# Substitutions in a minibinder against a probable molybdenum cofactor guanylyltransferase

The starting design was a helical minibinder of 78 residues, lying mainly against the N-terminal helical region of a probable bacterial molybdenum cofactor guanylyltransferase. All structures were computed, and every statement about binding is a prediction from the modelled interface, not a measurement.

Target sequence: MVNARQLNWKIRFDVMSTGGLYEAYRKRHIPGITGVILAGGESRRMGRTKALLPYQGGRLIEAIYRQLSELFDEVIVVTNRPELYAFLPCRKVPDLYPGRGVLAGIQGGLHHSRFPRIFVTACDMPHLNSGLIRRLAALMGENAALVPASDGGLEPLHAFYDKAALPAINAALASGVLRIVELFDRLPVRIVSAAEVATLDPTFASFRNINTPDDYCRLRDRDDTCDTDTDHNDTMMANATS

Starting design: MKKSEKAEKVFTEEEKKYFKEFKEKKDKLFEEFLKSGESEEDFEKIEKKFEKLDEDLLDKILKNDYLMDFLMEYLKSL

Co-folded model of the target and the binder:
Amino acid sequence: MVNARQLNWKIRFDVMSTGGLYEAYRKRHIPGITGVILAGGESRRMGRTKALLPYQGGRLIEAIYRQLSELFDEVIVVTNRPELYAFLPCRKVPDLYPGRGVLAGIQGGLHHSRFPRIFVTACDMPHLNSGLIRRLAALMGENAALVPASDGGLEPLHAFYDKAALPAINAALASGVLRIVELFDRLPVRIVSAAEVATLDPTFASFRNINTPDDYCRLRDRDDTCDTDTDHNDTMMANATS
Amino acid sequence: MKKSEKAEKVFTEEEKKYFKEFKEKKDKLFEEFLKSGESEEDFEKIEKKFEKLDEDLLDKILKNDYLMDFLMEYLKSL
């Protein structure tokens, strides 16, 4: 039988031993990588700017920012409307080639990042998986990009890019190329298969995005039975408000 | 099957050996603390040593990040 003082120390030891390790894991930032949120989308399906939709007691982009800030020392938002995101405690950087789509957003993130590498995510995929992101970062090696695949194909907006890709990205933008996947033949790119991704994210939840009101309801509520395919015109976003 | 039993099957023998040594180091530090007079100052010194042991372990397991929950259960079972 232990006395009460020794039991109190043992309880504190057990909390410190397991809780400390878990907290150290949660606070472990991935070095040399900036988290980048692309918030310059053209989608109007949800009415107003999709990133500002209510989500989990805040805004959609807040949930994404919080998740990235737990992983990376720097998080930035690529946007040409920085006033919309003043509530986020991070740099807002411009898209240097407005109207040139995702490739231009990635270029802006790489150009302005403090670190040699970025993790890019869109502002409409709120169920990021920190274990998956850490694993993908570890797999990048000497590649200029690492791009996972989901059940929907390649996921270039849940992917890593190195500043070594900038010359090819700049050349592609100058020649009018808008699709990032056309760049992958010009760079050392690591593709991580859907089968490998599924070992950490078996439902591919990390890659579910919000394109329609039905998507928003499903992702907000995490309803496994609300899996409907709904076609919407891009004009539907003009009416979404709080 | 218990989660700790699943974790045992997922880790290599080398990893399991390292995890057992990790746990033994923490246990030894706590037992030495109990012998040294059990002051709050000494407990805080153990906390700093645990922080280093935790970081060394995390450096070791980076390629197995998704197994963190299994690791926590495995360590509790030791």

Phenylalanines from binder helices 2 and 3 covered target Trp9, Phe13 and Met16. Further along, binder Leu58 and Met68 met target Leu21 and Tyr25, while acidic side chains paired with target Arg5, Arg12 and Arg28.

## Val10Tyr + Ile46Leu + Leu62Pro

Relative to the start, Val10Tyr + Ile46Leu + Leu62Pro was predicted to boost binding and became the best design so far. The original residues had made little or no contact. Now Tyr10 in helix 1 reached target Pro89, Leu46 in helix 3 rested on target Met16, and Pro62 in the loop before helix 4 met target Arg66. Binder Tyr66 also gained target Pro89 and Cys90. The broader interface probably helped, although no substitution could be credited alone.

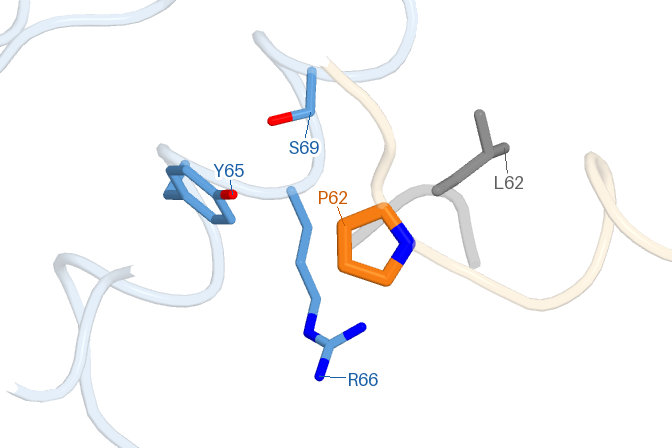
Leu62Pro near target Tyr65, Arg66 and Ser69, with the old binder overlaid on the new pose (old side chain gray, new orange, target residues blue). Each close-up shows one of several predicted models, with close polar atoms joined by dashes; the description keeps to bonds found in a majority of the models.

## Glu38Gln + Ser39Thr + Tyr66Phe

The Glu38Gln + Ser39Thr + Tyr66Phe mutant was predicted to diminish binding sharply and was dropped. In the loop after helix 2, neutral Gln38 lost the salt bridge to target Arg5, while position 39 stayed peripheral. Phe66 in helix 4 kept target Pro89 but lost Cys90. The pose also shifted, making the cause hard to locate.

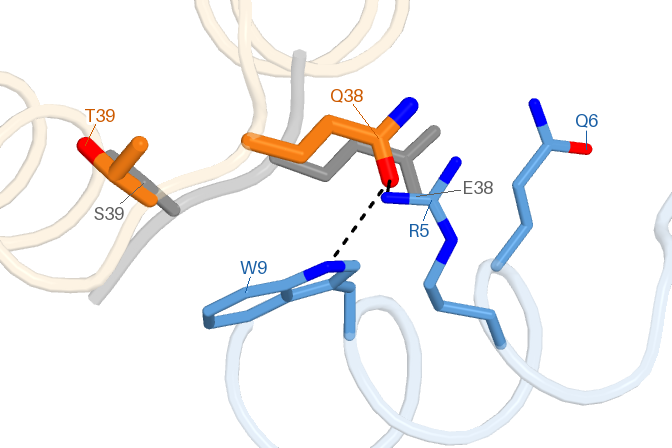
Glu38Gln + Ser39Thr beside target Arg5, Gln6 and Trp9.

## Lys63Leu + Tyr66Phe + Met72Ile

Predicted to boost binding, Lys63Leu + Tyr66Phe + Met72Ile became the best design so far. Loop residue 63 kept its packing against target Tyr25 and backbone hydrogen bond to His29. Leucine gave up a salt bridge to target Glu70 but removed a positive charge near Arg28, plausibly a favorable trade. Phe66 retained target Pro89 and Cys90, and Ile72 in helix 4 kept target Tyr22 but lost Leu21. Binder Pro62 also gained packing against target Ser69 and Glu70, suggesting a better seated loop.

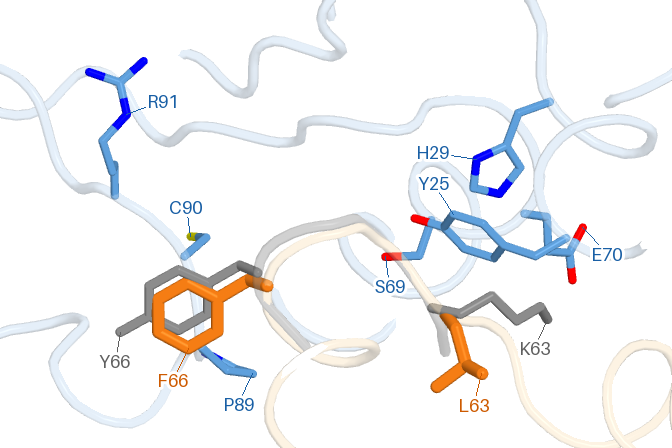
Lys63Leu + Tyr66Phe with target Tyr25, His29, Glu70, Pro89 and Cys90.

## Asp27Ser + Leu34Ile + Asp65Pro

Asp27Ser + Leu34Ile + Asp65Pro was predicted to diminish binding greatly and was discarded. At the start of helix 4, Asp65 had formed salt bridges with target Arg26 and Arg114 and hydrogen bonds with Tyr25 and Asp73. Proline, lacking both charge and a backbone NH, merely rested against target His29, a likely source of the loss. In helix 2, Ile34 lost target Gln6 and Trp9, while position 27 remained marginal.

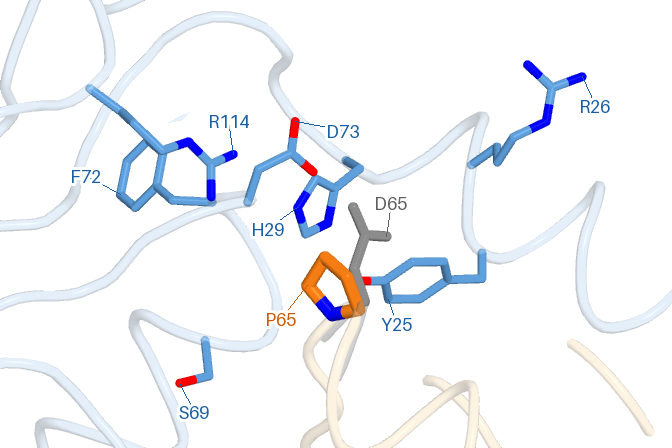
Asp65Pro among target Tyr25, Arg26, His29, Asp73 and Arg114.

## Tyr10Met + Leu63Asp + Phe66Val

Predicted binding diminished steeply with Tyr10Met + Leu63Asp + Phe66Val, which was not kept. Neither Met10 nor Val66 held the target Pro89 patch that the aromatic rings had covered. Asp63 hydrogen-bonded to target Tyr25 instead of packing against it. Reduced nonpolar contact at both sites was a plausible cause.

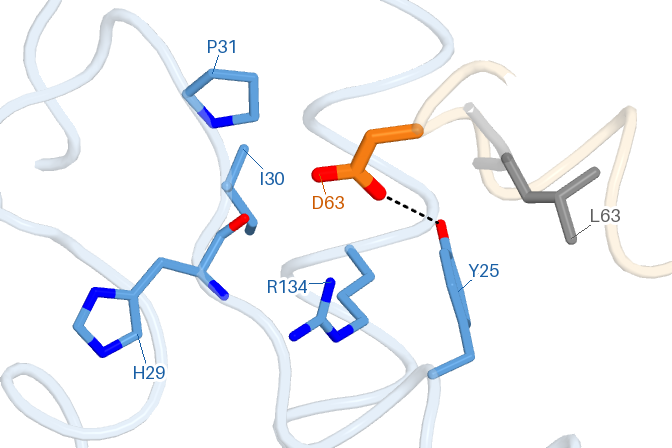
Leu63Asp near target Tyr25, His29 and Pro31, with the old binder overlaid on the new pose.

## Lys26Arg + Phe50Trp + Leu63Val

Lys26Arg + Phe50Trp + Leu63Val was set aside, as it was predicted to diminish binding strongly. Arg26 in helix 2 still hydrogen-bonded to target Ser17, Trp50 in helix 3 still covered target Phe13, Met16 and Ser17, and Val63 kept leucine's partners. Some packing against target Trp9 and Met16 disappeared elsewhere, but the contacts did not readily explain so large a loss.

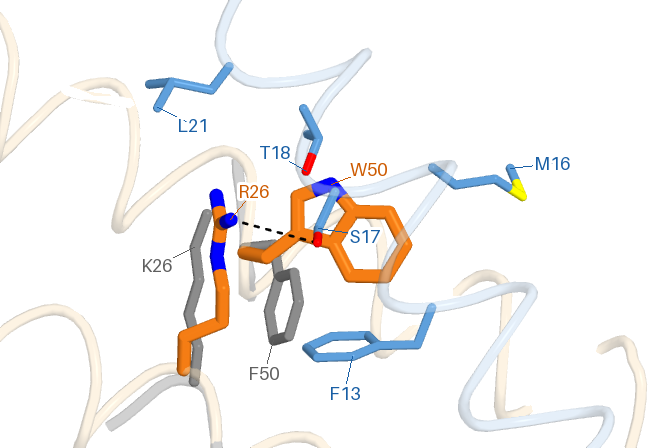
Lys26Arg + Phe50Trp beside target Phe13, Met16 and Ser17.

## Lys6Glu + Glu47Gln + Leu63Asp

The Lys6Glu + Glu47Gln + Leu63Asp mutant was predicted to diminish binding severely and was dropped. Position 6 in helix 1 made no stable contact, and Gln47 in helix 3 kept target Met16. Asp63 still met target Tyr25 and His29, but neighbouring binder Pro62 lost target Ser69 and Glu70. A carboxylate may have unsettled this loop.

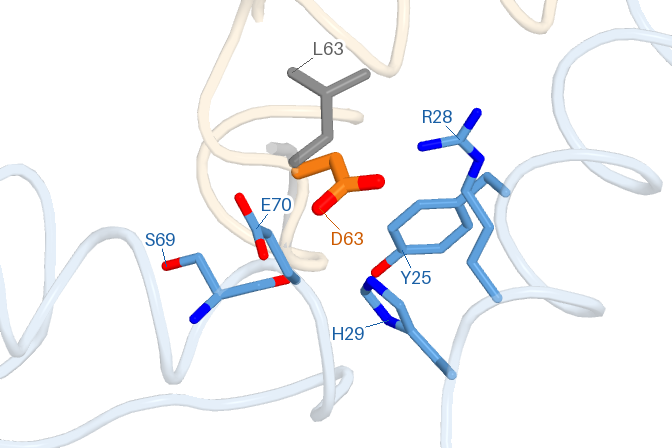
Leu63Asp with target Tyr25, His29, Ser69 and Glu70.

## Tyr10Met + Asp54His + Phe66Val

Tyr10Met + Asp54His + Phe66Val greatly diminished predicted binding and was not retained. Met10 reached target Pro89 this time, and His54 in helix 3 kept the hydrogen bond to the backbone of target Leu21 while adding one to Ser17. Val66 again lost target Pro89 and Cys90, suggesting that it was too short to replace the ring.

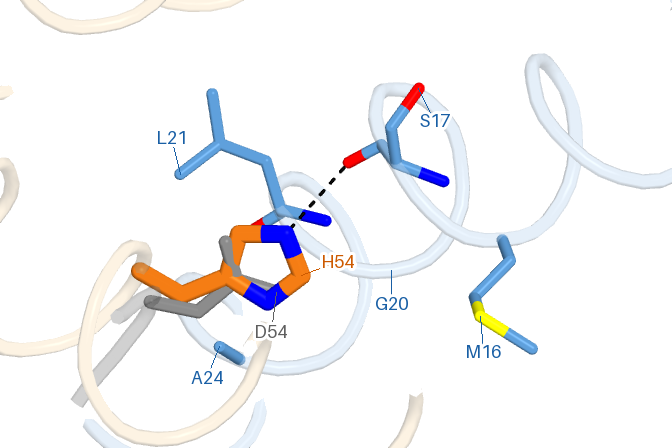
Asp54His beside target Ser17, Gly20 and Leu21.

## Phe30Asp + Glu40Ile + Phe50Val

Phe30Asp + Glu40Ile + Phe50Val was predicted to diminish binding and was discarded. Asp30 in helix 2 lost target Trp9 and Lys10, Ile40 in helix 3 lost the salt bridge to target Arg12, and Val50 kept only target Met16. Other binder residues gained contact with target Phe13, perhaps partly compensating for the missing rings.

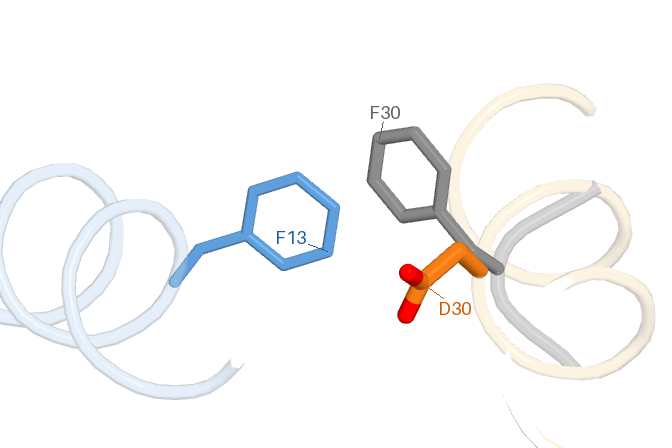
Phe30Asp beside target Phe13, with the old binder overlaid on the new pose.

## Asp54Met + Asp59Gln + Asp65Ala

Removing three carboxylates through Asp54Met + Asp59Gln + Asp65Ala was predicted to diminish binding sharply, and the mutant was dropped. Met54 could not hydrogen-bond to target Leu21, Gln59 in helix 3 lost the salt bridge to target Arg28, and Ala65 only grazed target Tyr25. This arginine-rich surface appeared to favor acidic partners.

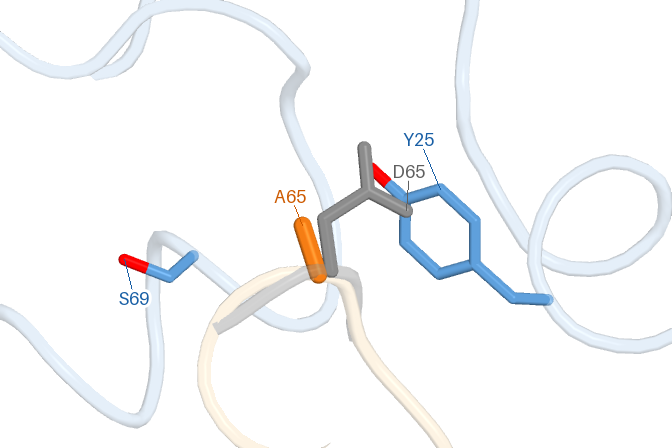
Asp65Ala near target Tyr25 and Ser69, with the old binder overlaid on the new pose.

## Lys35Glu + Glu38Gln + Asp56Glu

Lys35Glu + Glu38Gln + Asp56Glu left predicted binding essentially unchanged and was not carried forward. Positions 35 and 56, in helices 2 and 3, had no lasting target contacts. Gln38 replaced the salt bridge to target Arg5 with hydrogen bonds to Arg5 and Trp9, suggesting that this charge pair was dispensable.

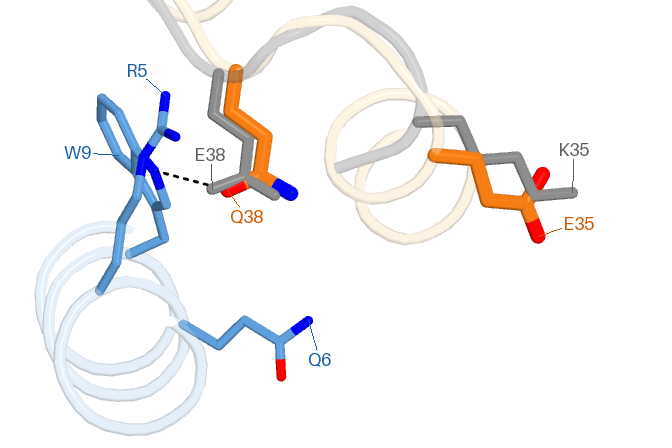
Glu38Gln + Lys35Glu with target Arg5, Gln6 and Trp9.

## Tyr10Trp + Glu47Trp + Glu55Trp

With Tyr10Trp + Glu47Trp + Glu55Trp, predicted binding stayed about level, so the best design so far stood. Trp10 added target Phe87 and Leu88, and Trp47 added target Ser17 and Gly20. Trp55 in helix 3 traded its salt bridge with target Arg28 for packing, while binder Leu46 and Phe50 lost target Met16. Gains and losses may have cancelled.

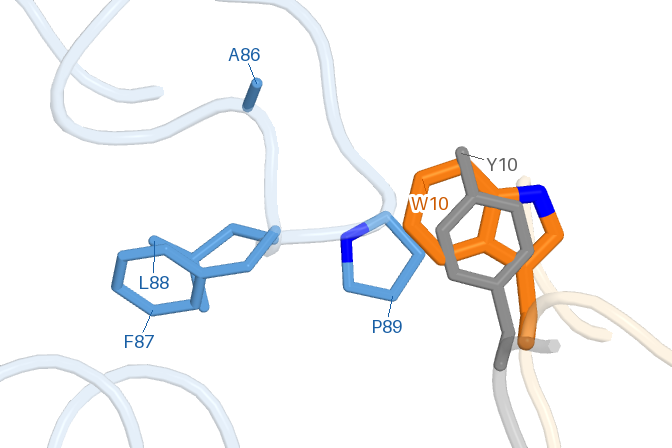
Tyr10Trp beside target Phe87, Leu88 and Pro89.

## Glu38Gln + Leu63Asp + Phe66Val

Glu38Gln + Leu63Asp + Phe66Val was predicted to diminish binding heavily and was set aside. Gln38 lost target Arg5, while Asp63 gained a salt bridge to target Arg134. However, binder Val66 and Tyr10 both left target Pro89. Because Gln38 had been tolerated in one mutant, positions 63 and 66 were the likelier causes.

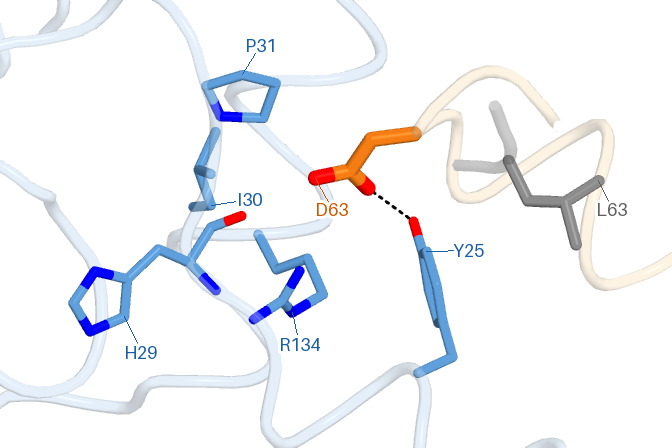
Leu63Asp near target Tyr25, Pro31 and Arg134, with the old binder overlaid on the new pose.

## Glu40Lys + Asp54His + Asp65Asn

Binding was predicted to diminish greatly with Glu40Lys + Asp54His + Asp65Asn, which was not kept. Lys40 lost target Trp9 and Arg12, and His54 lost the hydrogen bond to target Leu21. Asn65, similar to aspartate in shape but neutral, lost the salt bridges to target Arg26 and Arg114. Poorer charge complementarity probably contributed.

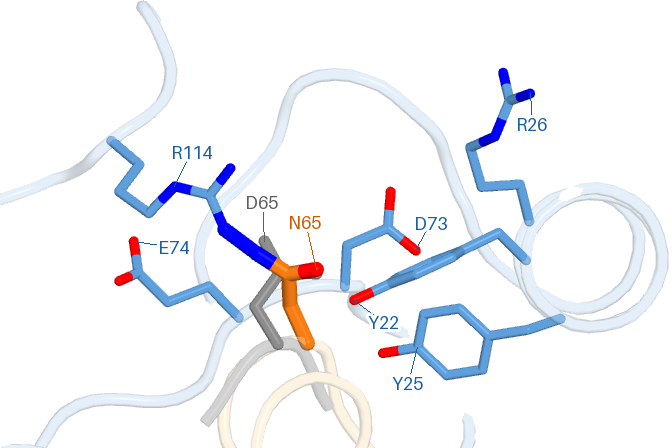
Asp65Asn among target Tyr25, Arg26, Asp73 and Arg114.

## Phe33Trp + Asn64Tyr + Met68Arg

The Phe33Trp + Asn64Tyr + Met68Arg mutant was predicted to diminish binding severely and was discarded. Previously, Phe33 in helix 2 had covered target Trp9, loop residue Asn64 had hydrogen-bonded to target Tyr25, Tyr65 and Ser69, and Met68 in helix 4 had nestled against target Leu21, Tyr22 and Tyr25. The mutant could not be placed reliably, so crowding or buried charge remained only possible explanations.

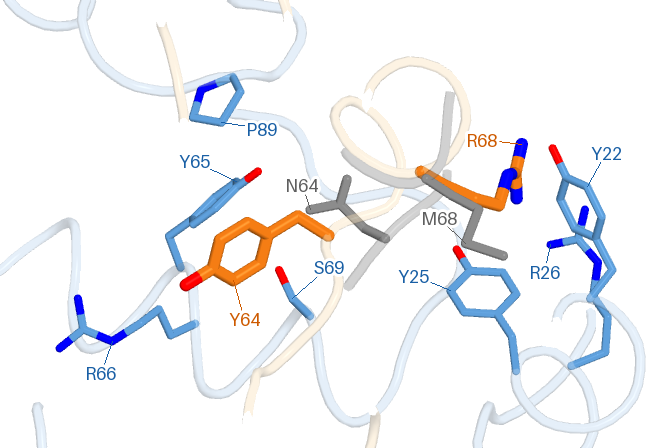
Asn64Tyr + Met68Arg overlaid on the earlier design's pose, near target Tyr22, Tyr25, Tyr65 and Ser69.

## Lys26Ala + Leu63Ala + Phe66Tyr

Lys26Ala + Leu63Ala + Phe66Tyr was predicted to diminish binding strongly and was dropped. Ala26 lost the hydrogen bond to target Ser17, whereas Ala63 and Tyr66 kept their predecessors' partners. Binder Pro62 lost target Ser69 and Glu70, so poorer loop seating may have contributed.

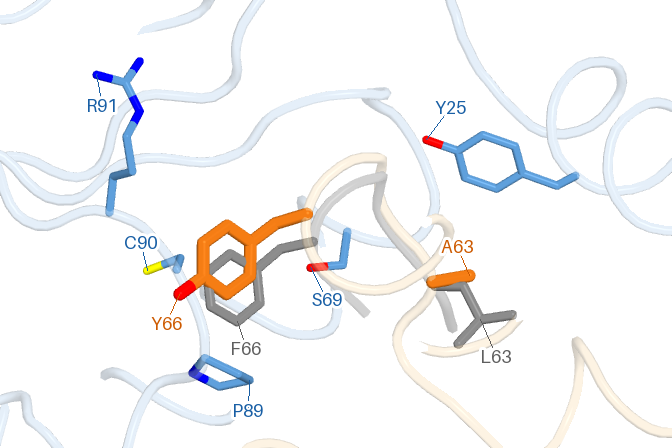
Leu63Ala + Phe66Tyr with target Tyr25, Ser69, Pro89 and Cys90.

## Val10Tyr + Ile46Leu + Leu62Pro + Lys63Leu + Tyr66Phe + Met72Ile

The best design overall combined these six substitutions. It had a confidently modelled interface, and together they were predicted to boost binding greatly over the start.

Final design: MKKSEKAEKYFTEEEKKYFKEFKEKKDKLFEEFLKSGESEEDFEKLEKKFEKLDEDLLDKIPLNDFLMDFLIEYLKSL

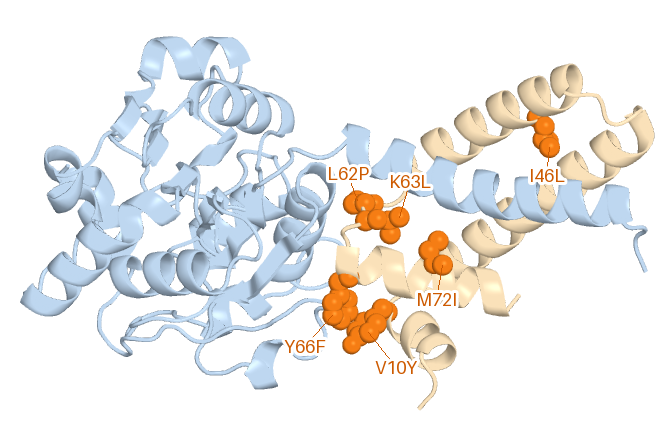
The final complex, with the target pale blue, the binder pale orange and the substituted side chains as orange spheres.

The predictions favored nonpolar coverage of three patches: binder Phe30, Phe43 and Phe50 over target Trp9, Phe13 and Met16; binder Leu58 and Met68 against target Leu21 and Tyr25; and aromatic rings at binder positions 10 and 66 on target Pro89. They also favored acidic binder residues facing target arginines, notably Asp65 along with Glu40 and Asp59, and a hydrogen bond from binder Asp54 to the target backbone. The preferred binder loop carried Pro62, Leu63 and Asn64.

Because substitutions were always combined, the warnings are inferences. The predictions argued against neutralizing binder position 65, placing valine at 66, putting aspartate or a smaller side chain at 63, or stripping the rings from 30 and 50. Extra bulk from tryptophans brought no predicted gain.